The target was an AraC effector-binding domain-containing protein from an unclassified Sphingomonas, possibly represented here by a single domain.

Target sequence: MTPRLVDGAALHLAGIRRRHAPGKMPAESRRQWMDLVALGNLPGQVSQIAYGLHLEAPDAATVDYFTAVEVAGFDGLPDTVERMILPAQRYAMFAHDGHVNDARTLRARIAAEHGGKFGTPDFERFHESFDPISATGRIELWFPLAP

The starting design, a 94-residue minibinder: MSVEEEAAILIIEYIDVIIERAESGNLNHDGAKKLIDLILKALERLEDTEEVRRWKEKARELRDGDPSDEETEEAFEVMRRQLEELKEEVRRRQ

The site on the target comprised a helical stretch from R30 to L39, the loop residues G40, N41 and Q48, and another loop from D131 to S134. The binder faced it with two helices and the loop between them. All structures and changes in binding described here were computed, and none was measured. Each variant was made from the best design so far, called the reference, and compared with it.

D30->Y replaced an aspartate in binder helix 2 that rested against target G40. Introducing it brought a large decline in predicted binding. The tyrosine only grazed target L39 and G40, while binder N28 lost its hydrogen bond to the target backbone and binder L35 left target M34 and V37. The ring was probably too bulky for this position.

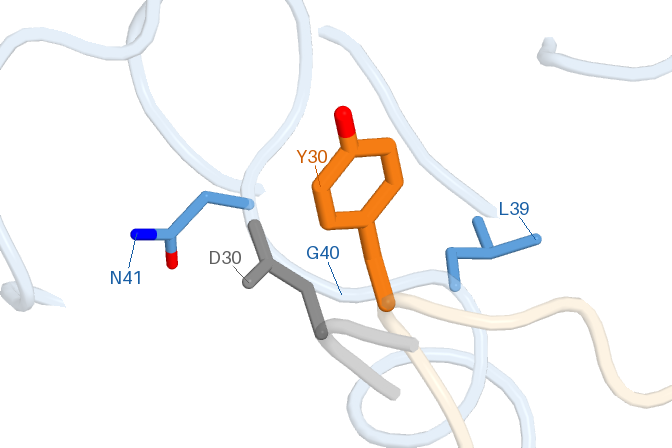
D30->Y beside target L39, G40 and N41, with the old side chain in gray, the new one in orange and target residues in blue. In every panel, a dashed line is a polar contact in that particular model; the discussion ignores those that don't recur across predictions.

G31->M added a side chain to a helix 2 glycine that lightly touched target V37 through G40. The modelled interface was much less stable. Methionine reached target A38, but the binder shifted, and its L27, N28 and D30 lost contacts. Glycine had apparently allowed a close approach to the target.

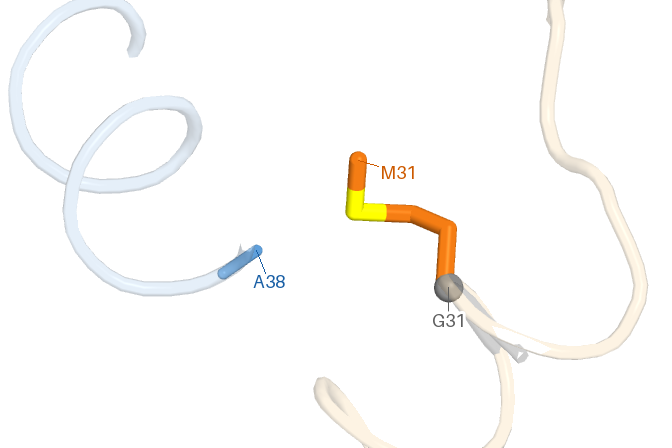
G31->M near target A38, with the old binder laid onto the new pose.

G31->S put a smaller residue at the same glycine, beside target V37 through G40. This variant's predicted binding was far weaker than that of the reference. No reliable pose emerged, suggesting that even serine took up too much room.

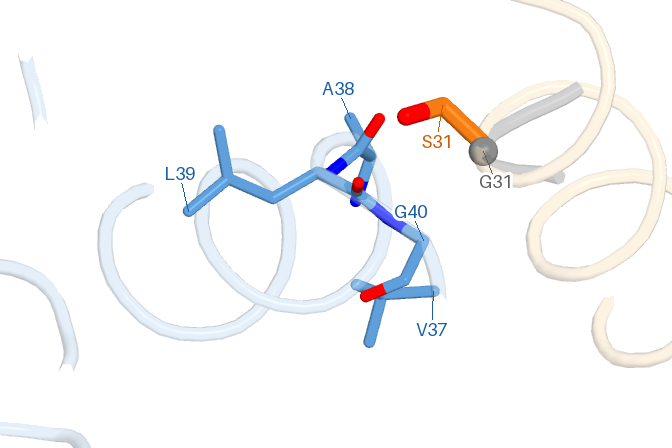
G31->S laid onto the earlier pose, beside target V37 through G40.

L27->N changed a leucine in the binder's loop that lay against target A38. The mutation produced a decline in predicted binding. Asparagine scarcely reached that alanine, and binder L38 and K41 lost contact with target V37 and I133, respectively. A shorter, polar side chain presumably made a poorer cover for alanine's methyl group.

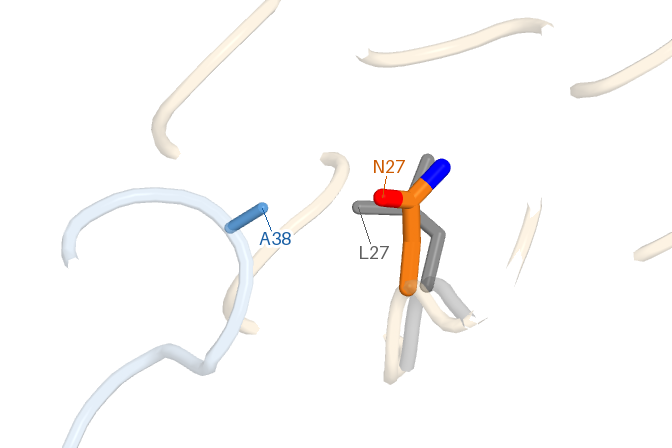
L27->N beside target A38.

G31->N and A42->Y together altered the glycine near target V37 through G40 and a helix 2 alanine touching target I133. The resulting interface was predicted to be much less stable. Tyrosine kept the alanine's partner, but asparagine made no lasting contact, the pose moved, and binder R21 lost its salt bridge to target D35. Either enlargement could have displaced the binder.

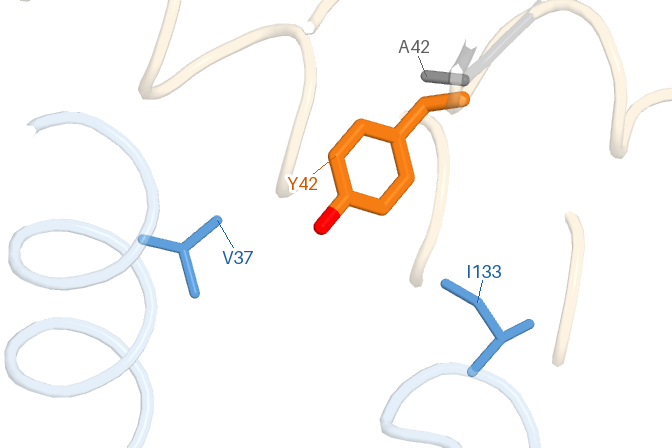
A42->Y near target V37 and I133, with the old binder laid onto the new pose.

Y14->Q and R21->M changed helix 1, where the tyrosine touched target M34 and I133, and the arginine lay across target M34, D35 and A38, pairing with the aspartate. Computed binding fell far below that of the reference. Glutamine hydrogen-bonded to the backbone of target I133, and methionine met target R31, M34 and D35. However, the salt bridge disappeared and binder positions 14, 18 and 35 left target M34, losses that may have outweighed the gains.

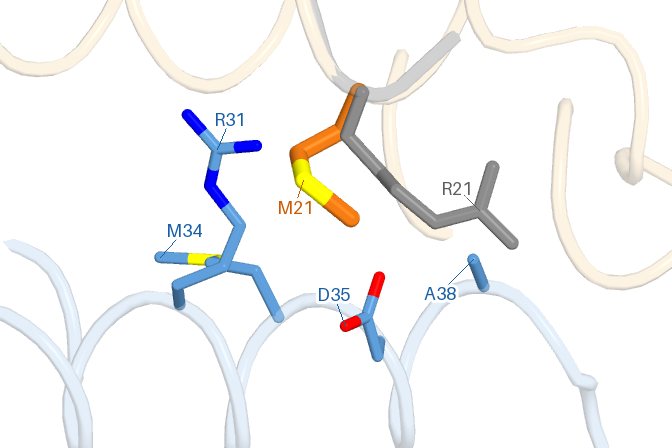
R21->M among target R31, M34, D35 and A38.

V17->A shortened a helix 1 valine that leaned on target R30. It gave essentially no shift in predicted binding, and the reference was retained. Alanine just brushed target M34, with which binder L35 lost contact. The valine's packing evidently contributed little.

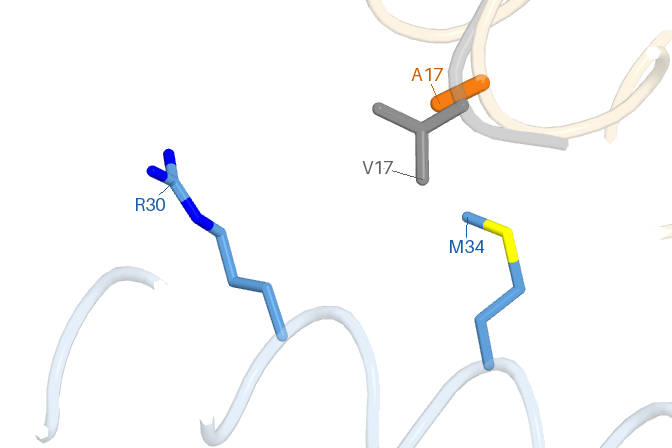
V17->A near target R30 and M34.

G31->K and K34->F replaced the glycine facing target V37 through G40 and a helix 2 lysine that lay along target V37 and G40 while hydrogen-bonding to target N41 and Q48. The interface was expected to be much less stable. The binder could not be placed with confidence. Crowding at the former glycine and phenylalanine's inability to make those hydrogen bonds were both plausible causes.

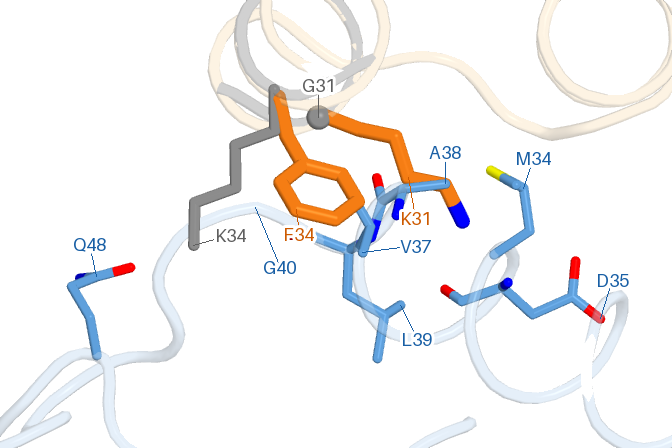
G31->K and K34->F laid onto the earlier pose, near target V37 through G40 and Q48.

E20->N, at a helix 1 glutamate that skimmed target R31, was paired with K34->F, at the lysine bonded to target N41 and Q48. This variant was predicted to bind far more weakly than the reference. It had no dependable pose despite keeping binder G31, so one or both of the replaced charged residues probably mattered.

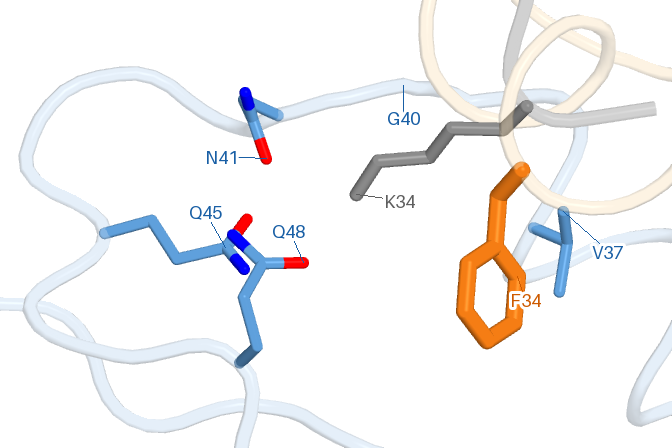
K34->F laid onto the earlier pose, near target V37, G40, N41 and Q48.

I18->L and L38->E changed a helix 1 isoleucine touching target M34 and a helix 2 leucine touching target M34, V37 and P132. Together they brought a steep decline in predicted binding. No convincing pose was found. Burying a carboxylate on a hydrophobic patch is costly, making the glutamate the likelier cause, although it was not tested alone.

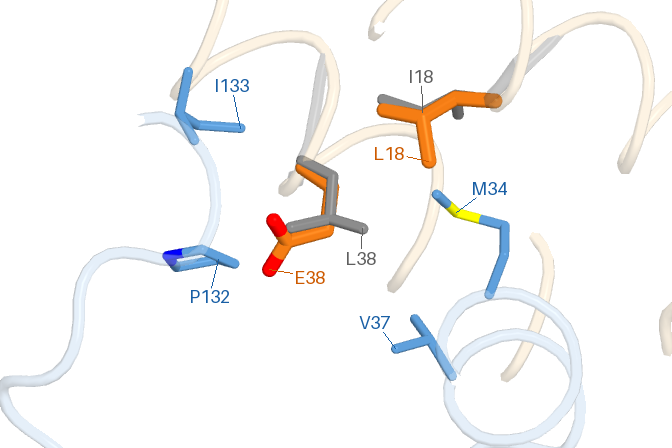
I18->L and L38->E laid onto the earlier pose, near target M34, V37, P132 and I133.

G31->N and K41->R replaced the glycine beside target V37 through G40 and a helix 2 lysine resting on target I133. Modelled interface stability dropped sharply. The binder's placement was uncertain, consistent with the crowding inferred from the other substitutions of this glycine.

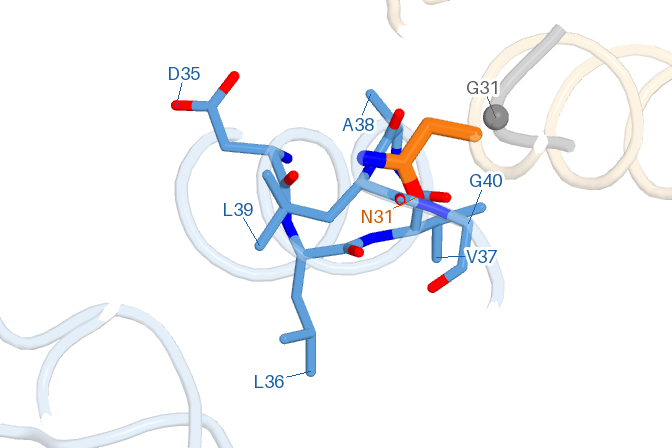
G31->N laid onto the earlier pose, beside target D35 through G40.

E20->M changed only the binder glutamate in marginal contact with target R31. Its predicted binding was much weaker than that of the reference. No trustworthy pose remained. Lost attraction to the arginine may have contributed, but so faint a contact did not explain the size of the effect.

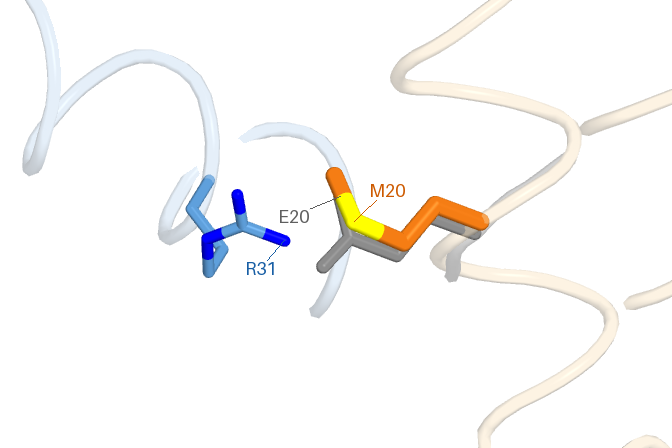
E20->M laid onto the earlier pose, beside target R31.

M1->S and K41->R altered the binder's first residue, which had no steady target contact, and the lysine against target I133. Introducing them gave an improvement in predicted binding, and this variant became the reference. Serine stayed out of the interface, whereas arginine formed a salt bridge with target D131 and touched target P132 and I133. Binder L38 lost contact with target V37. The arginine's broader contact with the loop may have helped, but the two mutations were not separated.

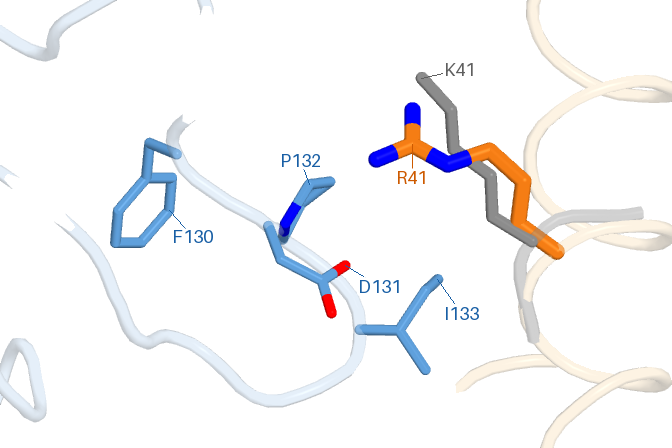
K41->R beside target F130 through I133.

Y14->M replaced the helix 1 tyrosine, which now touched target R30, M34 and I133. The modelled interface was more stable, and the mutation was carried forward. Methionine contacted only target M34, but binder L10 gained target R30 and I133, and binder E13 formed a salt bridge with target R30. Binder I18 and R21 lost some packing. A slimmer, flexible hydrophobic side chain perhaps let the earlier turns of helix 1 settle against the target.

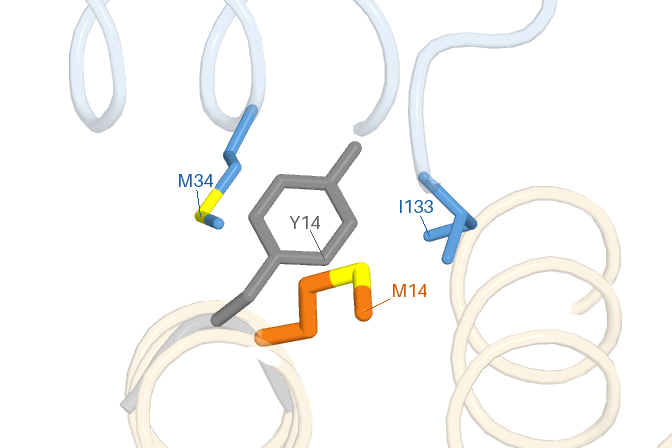
Y14->M near target M34 and I133, with the old binder laid onto the new pose.

K34->Y and L38->I changed the lysine bonded to target N41 and Q48 and the leucine now lying on target P132 and I133. This variant's computed binding was weaker than that of the reference. Tyrosine kept the hydrogen bond to target N41 but not Q48, isoleucine retained only target I133, and binder D30 and R45 lost hydrogen bonds to the target backbone. A looser hold on both target loops probably accounted for the decline.

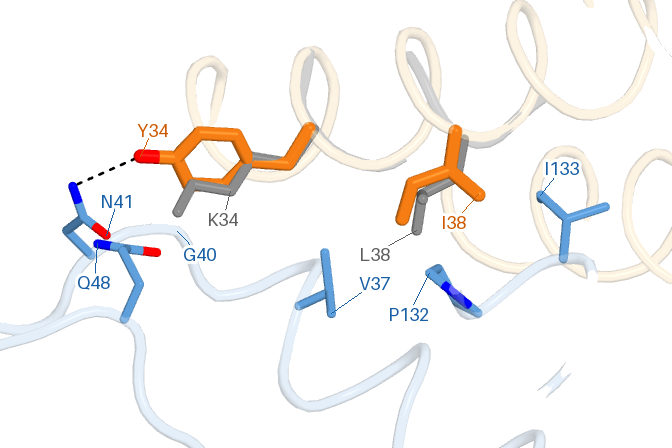
K34->Y and L38->I among target V37, G40, N41, Q48, P132 and I133.

E23->R and R41->E reversed two binder charges, at a helix 1 glutamate with no steady target contact and at the arginine paired with target D131. The result was an improvement in predicted binding, and both mutations entered the reference. Binder R23 remained out of contact, while binder E41 touched target I133 and sat near the like charge of target D131. These contacts did not readily explain the gain, though they suggested that the salt bridge was dispensable.

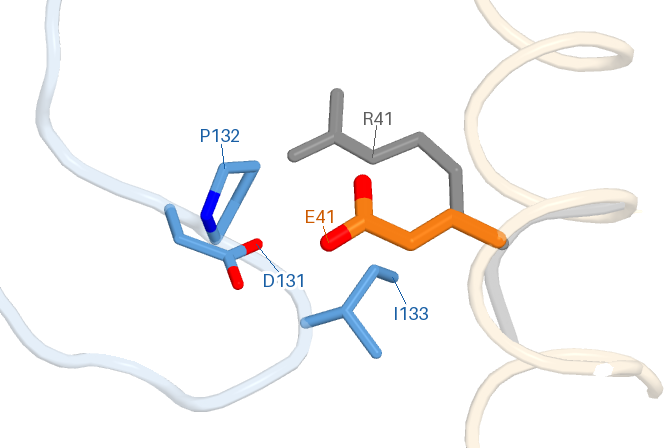
R41->E beside target D131, P132 and I133.

L10->D and V17->Y replaced two helix 1 residues, a leucine against target R30 and I133 and a valine now against target R31. The interface was predicted to be far less stable. Tyrosine spread across target R31, M34, D35 and A38 and hydrogen-bonded to D35, but the new aspartate hardly reached target I133. Binder M14 traded target M34 for I133, and binder R21 left target A38. Losing the leucine's hydrophobic contact, accommodating the ring, or both may have cost more than the added contacts supplied.

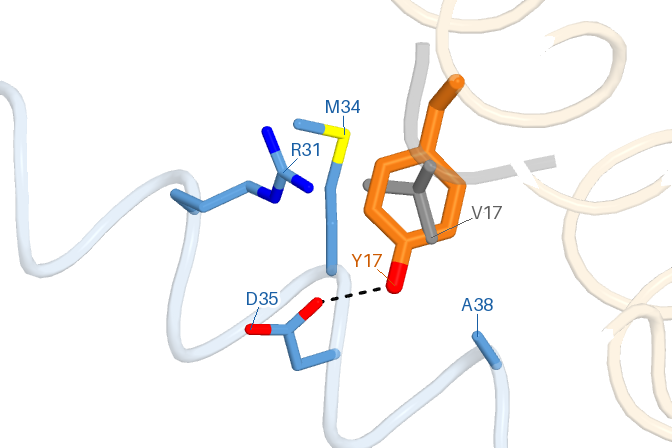
V17->Y among target R31, M34, D35 and A38.

E20->D and L35->F shortened the glutamate now salt-bridged to target R31 and enlarged a helix 2 leucine seated on target V37 and A38. Predicted binding was far weaker than that of the reference. Aspartate preserved the salt bridge, while phenylalanine met target M34 and V37. Strain from the shorter reach or the larger ring was possible, but the contacts offered no clear cause.

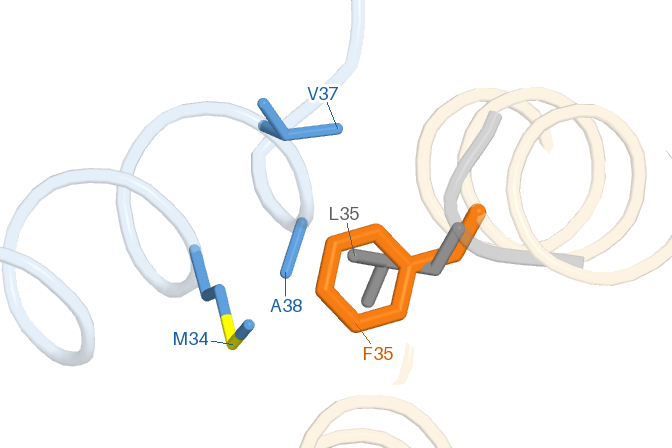
L35->F beside target M34, V37 and A38.

The best design was therefore the reference carrying M1->S, Y14->M, E23->R and K41->E, the last reached by way of arginine. Its predicted binding was far better than that of the starting design, and its interface was modelled with confidence.

Final sequence: SSVEEEAAILIIEMIDVIIERARSGNLNHDGAKKLIDLILEALERLEDTEEVRRWKEKARELRDGDPSDEETEEAFEVMRRQLEELKEEVRRRQ

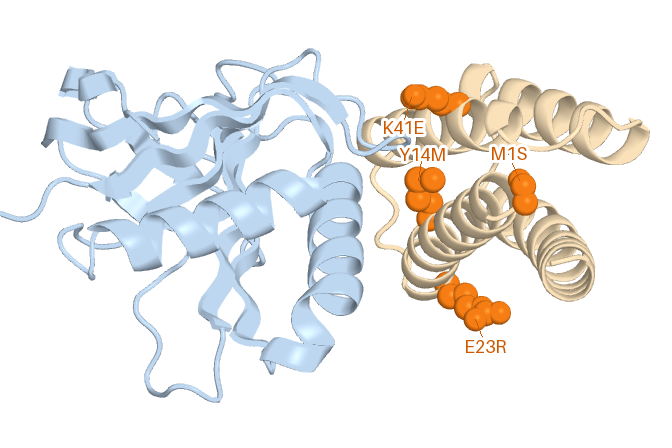
The final complex, with the target in pale blue, the binder in pale orange and side chains that differ from the start as orange spheres.

Overall, the predictions favored moderately sized nonpolar side chains over the target's hydrophobic surface: binder M14 on target M34, binder L35 on target V37 and A38, and binder L10, L38 and A42 around target I133. They also preferred leucine to asparagine at binder position 27. Polar contacts flanked this surface, with binder E13 and E20 pairing with target R30 and R31, and binder D30 and K34 hydrogen-bonding to target N41, the lysine also to target Q48. Binder position 41 accepted long side chains of either charge, and position 17 tolerated alanine in the starting design.

The most consistent predicted preference was for glycine at binder position 31, where helix 2 approached the target closely. The predictions also argued against a bulky ring at binder position 30 and against removing the glutamate at position 20. Less certainly, because these mutations came in pairs, they disfavored acidic residues at binder positions 10 and 38 and aromatic residues at positions 17, 34 and 35.